# Mutational trials of a nanobody against FliT

The target was the flagellar protein FliT from Gammaproteobacteria.

Target sequence: MIMVALKPEQQISAQVEQCRRLASVLTMTRQMLVDAGNGEWEQVAKRELERREDLAACFSDPVPAADVELVAQAMAALLHLNEELMAKLKIARTEVMMLAREHTRGQHAVDSYQAVDAGLRVIS

Starting nanobody, numbered sequentially along the chain: EVQLVESGGGLVQPGGSLTLSCAASGFTKEITLMAWYRQAPGKKRELVAGIIIEGITMYADSVKGRFTISRDNAKNSVYLQMNSLRAEDTAVYYCAAHRLIRPSRRDFEEYWGQGTLVTVSS

The two are predicted to dock like this:
């Protein structure tokens, strides 16, 4: 199993790994938008948690100079997608608040929305 | 069956230009990351350029400003425009696709083309 130690091959692997992490985060965020459009907010919350680890890894170490432009582009794209997701979340929370007056199931939806909202705010 | 086919390699003078193409077929889902690598004789393979699904690009420092990666999603193809070529750019160039399989484990599958030779020589 390849370790973090950087032989020449593994230096190239580190660049690819950063690219893979950013690609994974963006892909999951786009899928979250699809899930949100379908009203699947529990799935959005689950995917946000999966995404969170990759986000932390992207920024846990100093960004190499070679990757600065890549990270900047990815962050701009991510912030744009997050804005769209936050807009969908606001609409959904309003609808659930109205339903919560009628049903106990509203509490589970609210918990999911709170988890998603907290995760999205980490990026902002 | 997944296939990557490179084309466009050849012999070119220093300062010249070439465009490499990579056609991807057999993918049932969108490819997450497409990249060009190169390997010169006696050297290790190195990343040259990459492009992900949102059109976000990266380049090795040695090629920044000279090479441009681009993608045609309708044709499921990726291109590498190589300008201001130098002798040190001589290598076999490989197209690679990195497809995300399981997001929770960051599992990627790698697919590789056969390579196309670029020779920069006066």
């Amino acid at each position: 199993m390849i370790m973090v130690a950087l032989k020449p091959e593994q230096q190239i692997s580190a660049q690819v790994e950063q690219c893979r992490r950013l690609a994974s985060v963006l892909t999951m965020t786009r899928q979250m938008l699809v899930d949100a459009g379908n009203g699947e907010w529990e799935q959005v919350a689950k995917r946000e948690l999966e995404r969170r680890e990759d986000l932390a890894a992207c920024f846990s170490d100093p960004v190499p100079a070679a990757d600065v432009e890549l990270v900047a582009q990815a962050m701009a794209a991510l912030l744009h997608l997050n804005e769209e997701l936050m807009a969908k979340l606001k609409i959904a929370r309003t609808e659930v608040m109205m339903l919560a007056r009628e049903h106990t199931r509203g509490q589970h939806a609210v918990d999911s929305y709170q988890a998603v909202d907290a995760g999205l705010r980490v990026i902002s | 069956e997944v296939q990557l086919v490179e084309s466009g390699g050849g012999l070119v003078q220093p300062g010249g230009s070439l465009t490499l193409s990579c056609a991807a077929s057999g993918f049932t889902k969108e490819i997450t990351l497409m990249a060009w690598y190169r390997q010169a004789p006696g050297k290790k393979r190195e990343l040259v350029a990459g492009i992900i699904i949102e059109g976000i690009t990266m380049y090795a420092d040695s090629v920044k400003g000279r090479f441009t990666i681009s993608r045609d999603n309708a044709k499921n193809s990726v291109y590498l425009q190589m300008n201001s070529l130098r002798a040190e750019d001589t290598a076999v160039y490989y197209c690679a696709a990195h497809r995300l399989i399981r997001p929770s484990r960051r599992d990627f599958e790698e697919y590789w083309g056969q390579g196309t030779l670029v020779t920069v020589s006066s």

All structures and outcomes described here were computed by structure prediction, and binding was never measured.

## 1. I52->Y

The CDR2 mutation I52->Y greatly underperformed the starting design in silico and was rejected. The isoleucine had rested against target A23, whereas the tyrosine variant could not be placed reliably on FliT. The ring may have been too bulky, although no dependable contacts were available to show this.

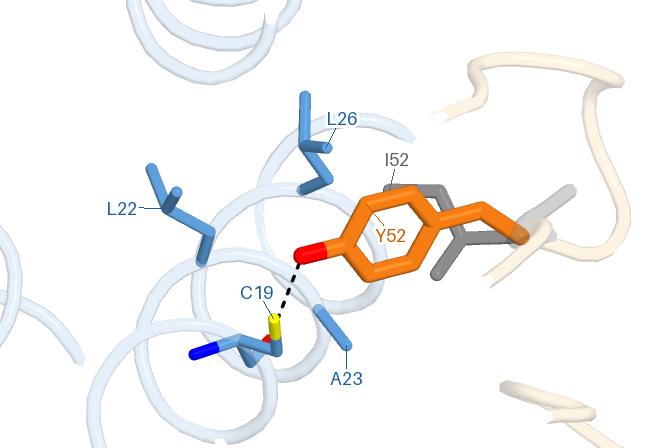
I52->Y beside target C19, L22, A23 and L26, with the old side chain in gray, the new one in orange and target residues in blue. These views use one predicted model apiece and draw its polar contacts as dashes; the text follows the consensus of the predictions, so the two can differ.

## 2. E54->F

With E54->F in CDR2, the nanobody outperformed the starting design in silico and became the best design so far. The glutamate had lain against target L26 and R30, forming a salt bridge with the latter. Phenylalanine gave up that bridge but kept both neighbors and reached target L81. Binder I52 also gained contact with target L22, and binder I53 with target L26 and T27. Broader nonpolar packing probably outweighed the lost charge pair.

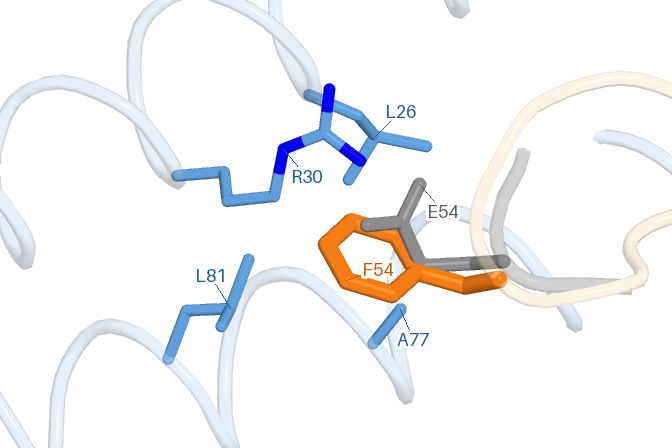
E54->F among target L26, R30, A77 and L81.

## 3. E110->Q

The CDR3 mutation E110->Q was expected to hurt relative to the best design so far, so E110 was retained. Its salt bridge with target R20 gave way to glancing contacts with target I12 and R20. Binder L47 gained contact with target V16, but binder T57 lost its backbone hydrogen bond to target Q73. Because glutamine is similar in size but neutral, the missing charge was the likely cause.

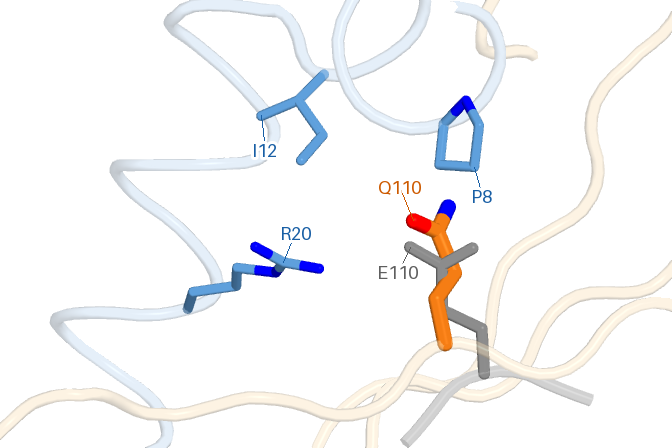
E110->Q with target P8, I12 and R20.

## 4. F54->D

F54->D underperformed the best design so far by a wide margin in silico and was discarded. Aspartate touched target L26 and formed a salt bridge with target R30, but did not reach target L81 as the ring had. Binder I52 and I53 lost target L22 and L26, respectively, and binder E30 lost its own bridge to target R30. A short, charged side chain apparently could not replace the ring's packing.

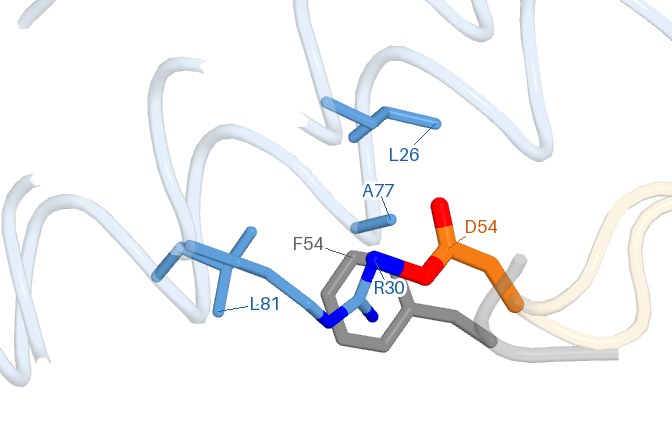
F54->D near target L26, R30, A77 and L81.

## 5. F54->G

Removing the side chain through F54->G was expected to hurt severely, and the best design so far stood. Of the ring's contacts with target L26, R30 and L81, only a faint touch on R30 remained. The nanobody shifted, and binder T57 and P103 lost their backbone hydrogen bonds to target Q73 and S24. This suggested that the ring helped to hold the whole binder in position.

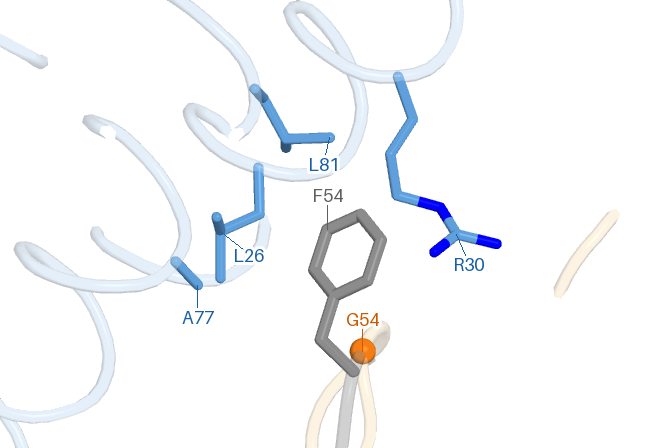
F54->G with target L26, R30, A77 and L81.

## 6. M58->N

In silico, the CDR2 variant M58->N underperformed the best design so far and was set aside. Methionine had spanned target Q15, C19 and L70, while asparagine met only L70. The shorter side chain probably lacked the reach to connect these helical segments of FliT.

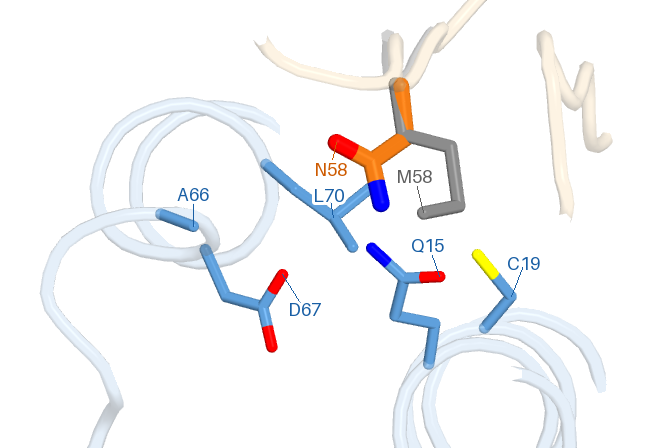
M58->N beside target Q15, C19, A66, D67 and L70.

## 7. F54->I

F54->I was expected to hurt greatly compared with the best design so far and was not adopted. Phenylalanine had engaged target L26, R30 and L81, but the isoleucine variant yielded no trustworthy model of the complex. Hydrophobicity alone thus seemed insufficient, perhaps because a branched aliphatic side chain lacks the length and flat face of the ring.

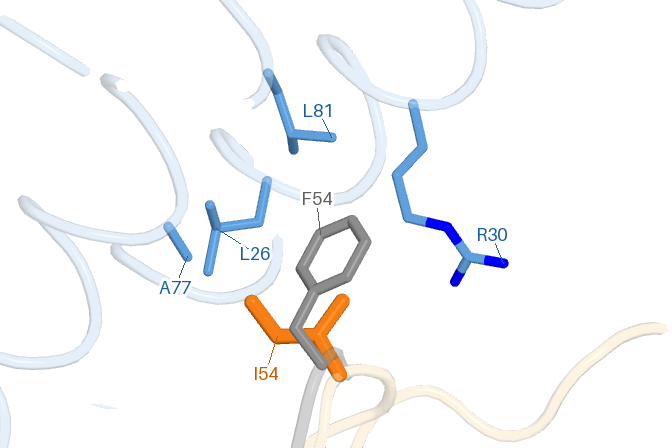
F54->I among target L26, R30, A77 and L81.

## 8. I56->N

The variant carrying I56->N in CDR2 heavily underperformed the best design so far in silico, so I56 stayed. Isoleucine had covered target Q73 and A74, and with asparagine the nanobody's placement became uncertain. A polar amide was plausibly a poor substitute for a nonpolar side chain against this helix.

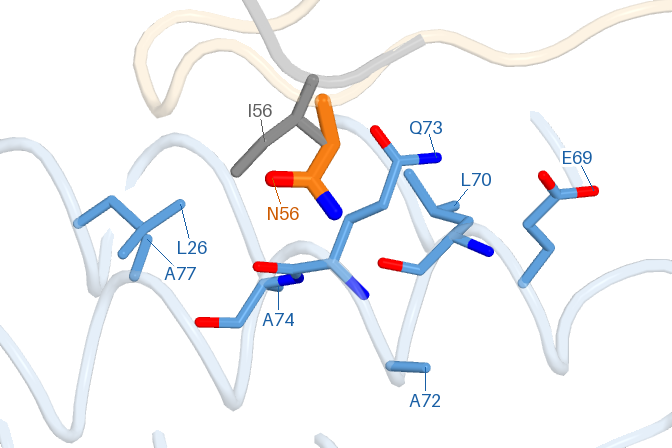
I56->N, laid onto the earlier design's pose, with target residues including L70, Q73, A74 and A77.

## 9. H98->D

H98->D in CDR3 was expected to help, and it joined F54 in the best design so far. The histidine's hydrogen bond to target R20 became a salt bridge, giving that arginine a second acidic partner alongside binder E110. Better charge complementarity probably explained the gain, which came despite the loss of the bridge between binder E30 and target R30.

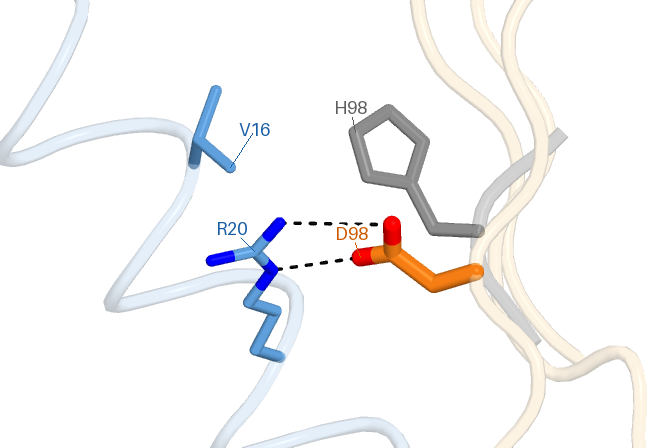
H98->D next to target V16 and R20.

## 10. F54->N

Against the best design so far, F54->N underperformed sharply in silico and was dropped. Where phenylalanine had sat against target L26, R30 and L81, asparagine only grazed target L26, R30 and A77. Binder I52 and I53 lost target L22 and L26, and the backbone hydrogen bond from binder T57 to target Q73 disappeared. Removing the ring again appeared to loosen the surrounding loop.

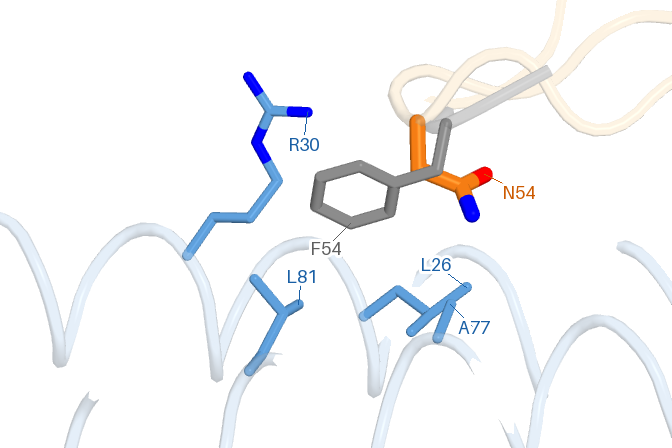
F54->N near target L26, R30, A77 and L81.

## 11. T57->Y

The CDR2 mutation T57->Y performed about as well in silico as the best design so far and was not carried forward. Tyrosine preserved the backbone hydrogen bond to target Q73 and added packing against that residue, while binder E30 regained its bridge to target R30. The tolerance was consistent with a position that contributed mainly through its backbone.

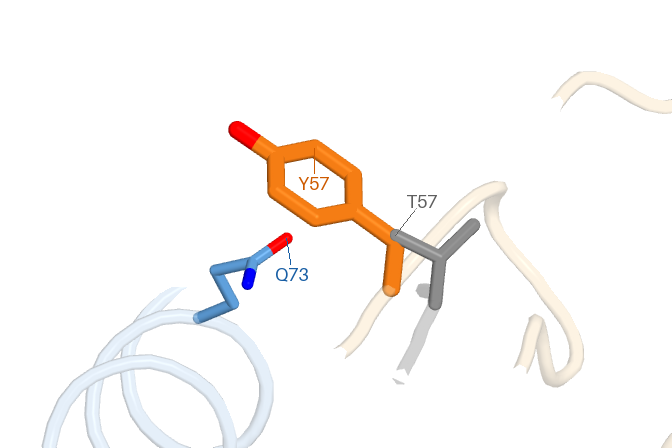
T57->Y beside target Q73.

## 12. M58->K

The M58->K variant outperformed the best design so far in silico and replaced it, with F54 and D98 retained. Like methionine, lysine lay against target C19 and L70, but it also formed a hydrogen bond to the backbone of target Q15 and a salt bridge with target D67. Binder L33 gained target V16 and framework residues Y37 and R45 gained target I12, although binder R106 lost packing against target D54. Lysine seemed to supply the reach that asparagine lacked, together with a charged tip suited to its polar neighbors.

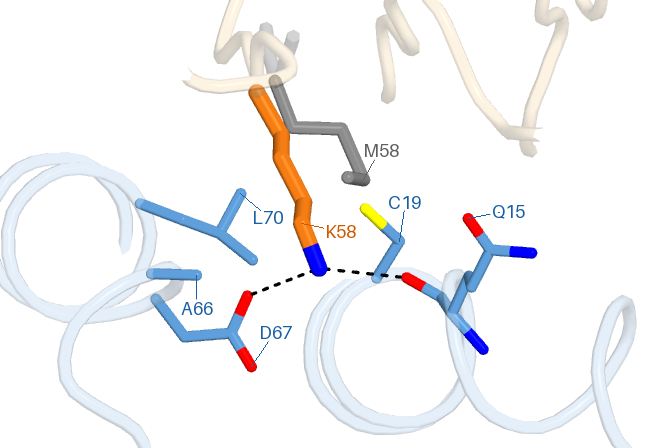
M58->K among target Q15, C19, A66, D67 and L70.

## 13. G55->A

G55->A in CDR2 was expected to make little difference, and the best design so far kept its glycine. Both residues merely brushed target Q73, so the added methyl group apparently found little to engage or obstruct.

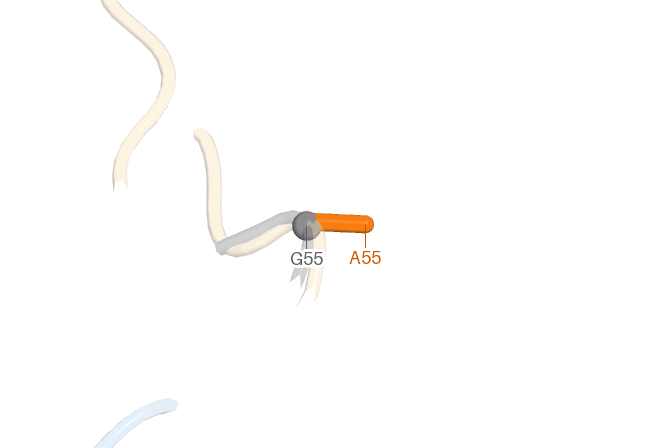
G55->A, with no target residue near enough to be drawn.

## 14. I53->L

In silico, I53->L in CDR2 roughly matched the best design so far, which remained unchanged. Leucine maintained the isoleucine's contacts with target L26 and T27 and added target A23. The extra contact brought no evident benefit, suggesting that either aliphatic side chain covered this patch adequately.

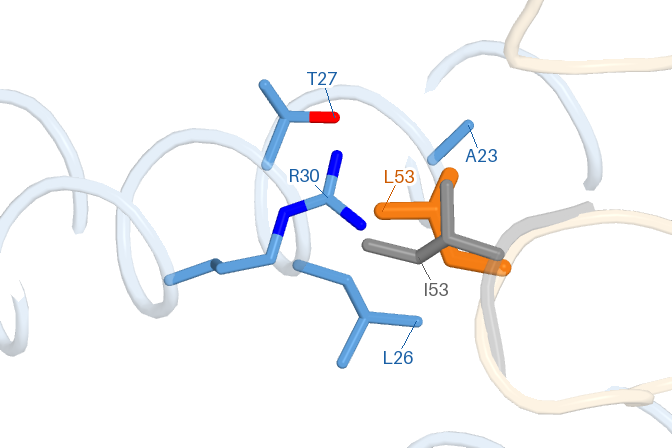
I53->L with target A23, L26, T27 and R30.

## 15. I52->F

I52->F was expected to hurt badly relative to the best design so far and was rejected. Phenylalanine kept the isoleucine's contacts with target C19, L22 and A23 and added target L26, but the nanobody moved. Despite some new contacts elsewhere, binder L33 lost target V16, binder F54 lost target R30, and binder T57 lost its hydrogen bond to target Q73. As with tyrosine, the ring was probably too large for the site.

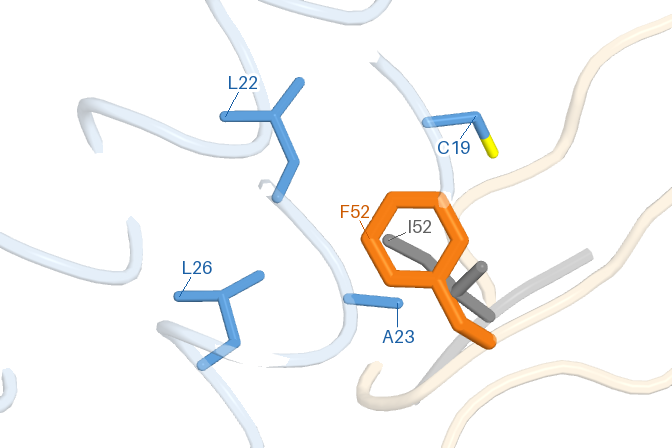
I52->F beside target C19, L22, A23 and L26.

## 16. L33->R

With L33->R in CDR1, the nanobody strongly underperformed the best design so far in silico, and L33 was kept. Leucine had contacted target V16 and C19. Arginine retained only V16 and brought a positive charge close to target R20. The binder shifted, losing the hydrogen bond from its T57 to target Q73 and the contact of its W112 with target I12. Charge repulsion and poorer nonpolar packing may both have contributed.

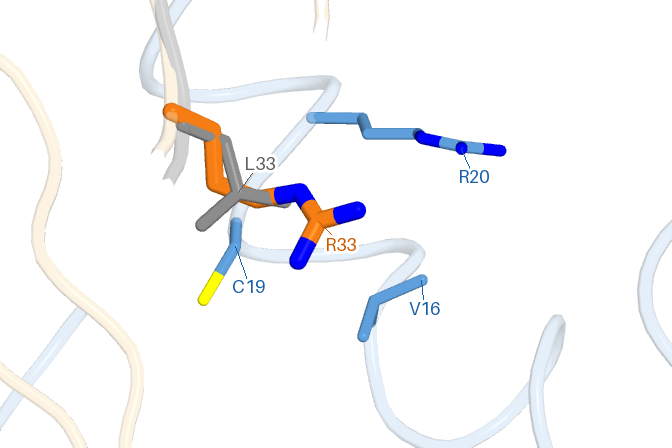
L33->R near target V16, C19 and R20.

## Final design and target preferences

The best design overall carried E54->F/M58->K/H98->D. It far outperformed the starting nanobody in silico, and its interface was predicted with confidence.

Final sequence: EVQLVESGGGLVQPGGSLTLSCAASGFTKEITLMAWYRQAPGKKRELVAGIIIFGITKYADSVKGRFTISRDNAKNSVYLQMNSLRAEDTAVYYCAADRLIRPSRRDFEEYWGQGTLVTVSS

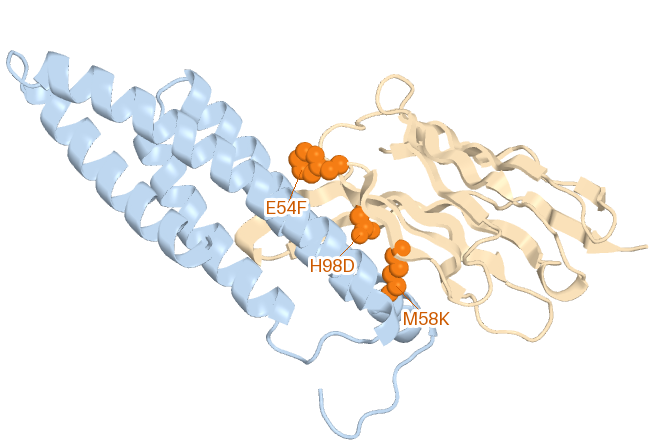
The final complex, with FliT in pale blue, the nanobody in pale orange and the side chains from E54->F/M58->K/H98->D as orange spheres.

The predictions favored a largely nonpolar CDR2 against the FliT helices. Binder position 54 did best with an aromatic ring spanning target L26, R30 and L81. Aliphatic side chains were preferred at binder I52 against target C19, L22 and A23, at binder I56 against target Q73 and A74, and at binder L33 in CDR1 against target V16 and C19. Around this core, the models favored complementary charges: acidic binder residues at 98 and 110 for target R20, and a long, basic lysine at 58 for target D67 and the backbone of target Q15. Binder positions 53, 55 and 57 each tolerated the one substitution tried, without clear gain.

The predictions argued against smaller or polar replacements for binder F54, even those that formed a salt bridge with target R30. They also disfavored aromatic rings at binder position 52, a short amide at 56 or 58, neutralizing 110, and placing a positive charge at 33 beside target R20.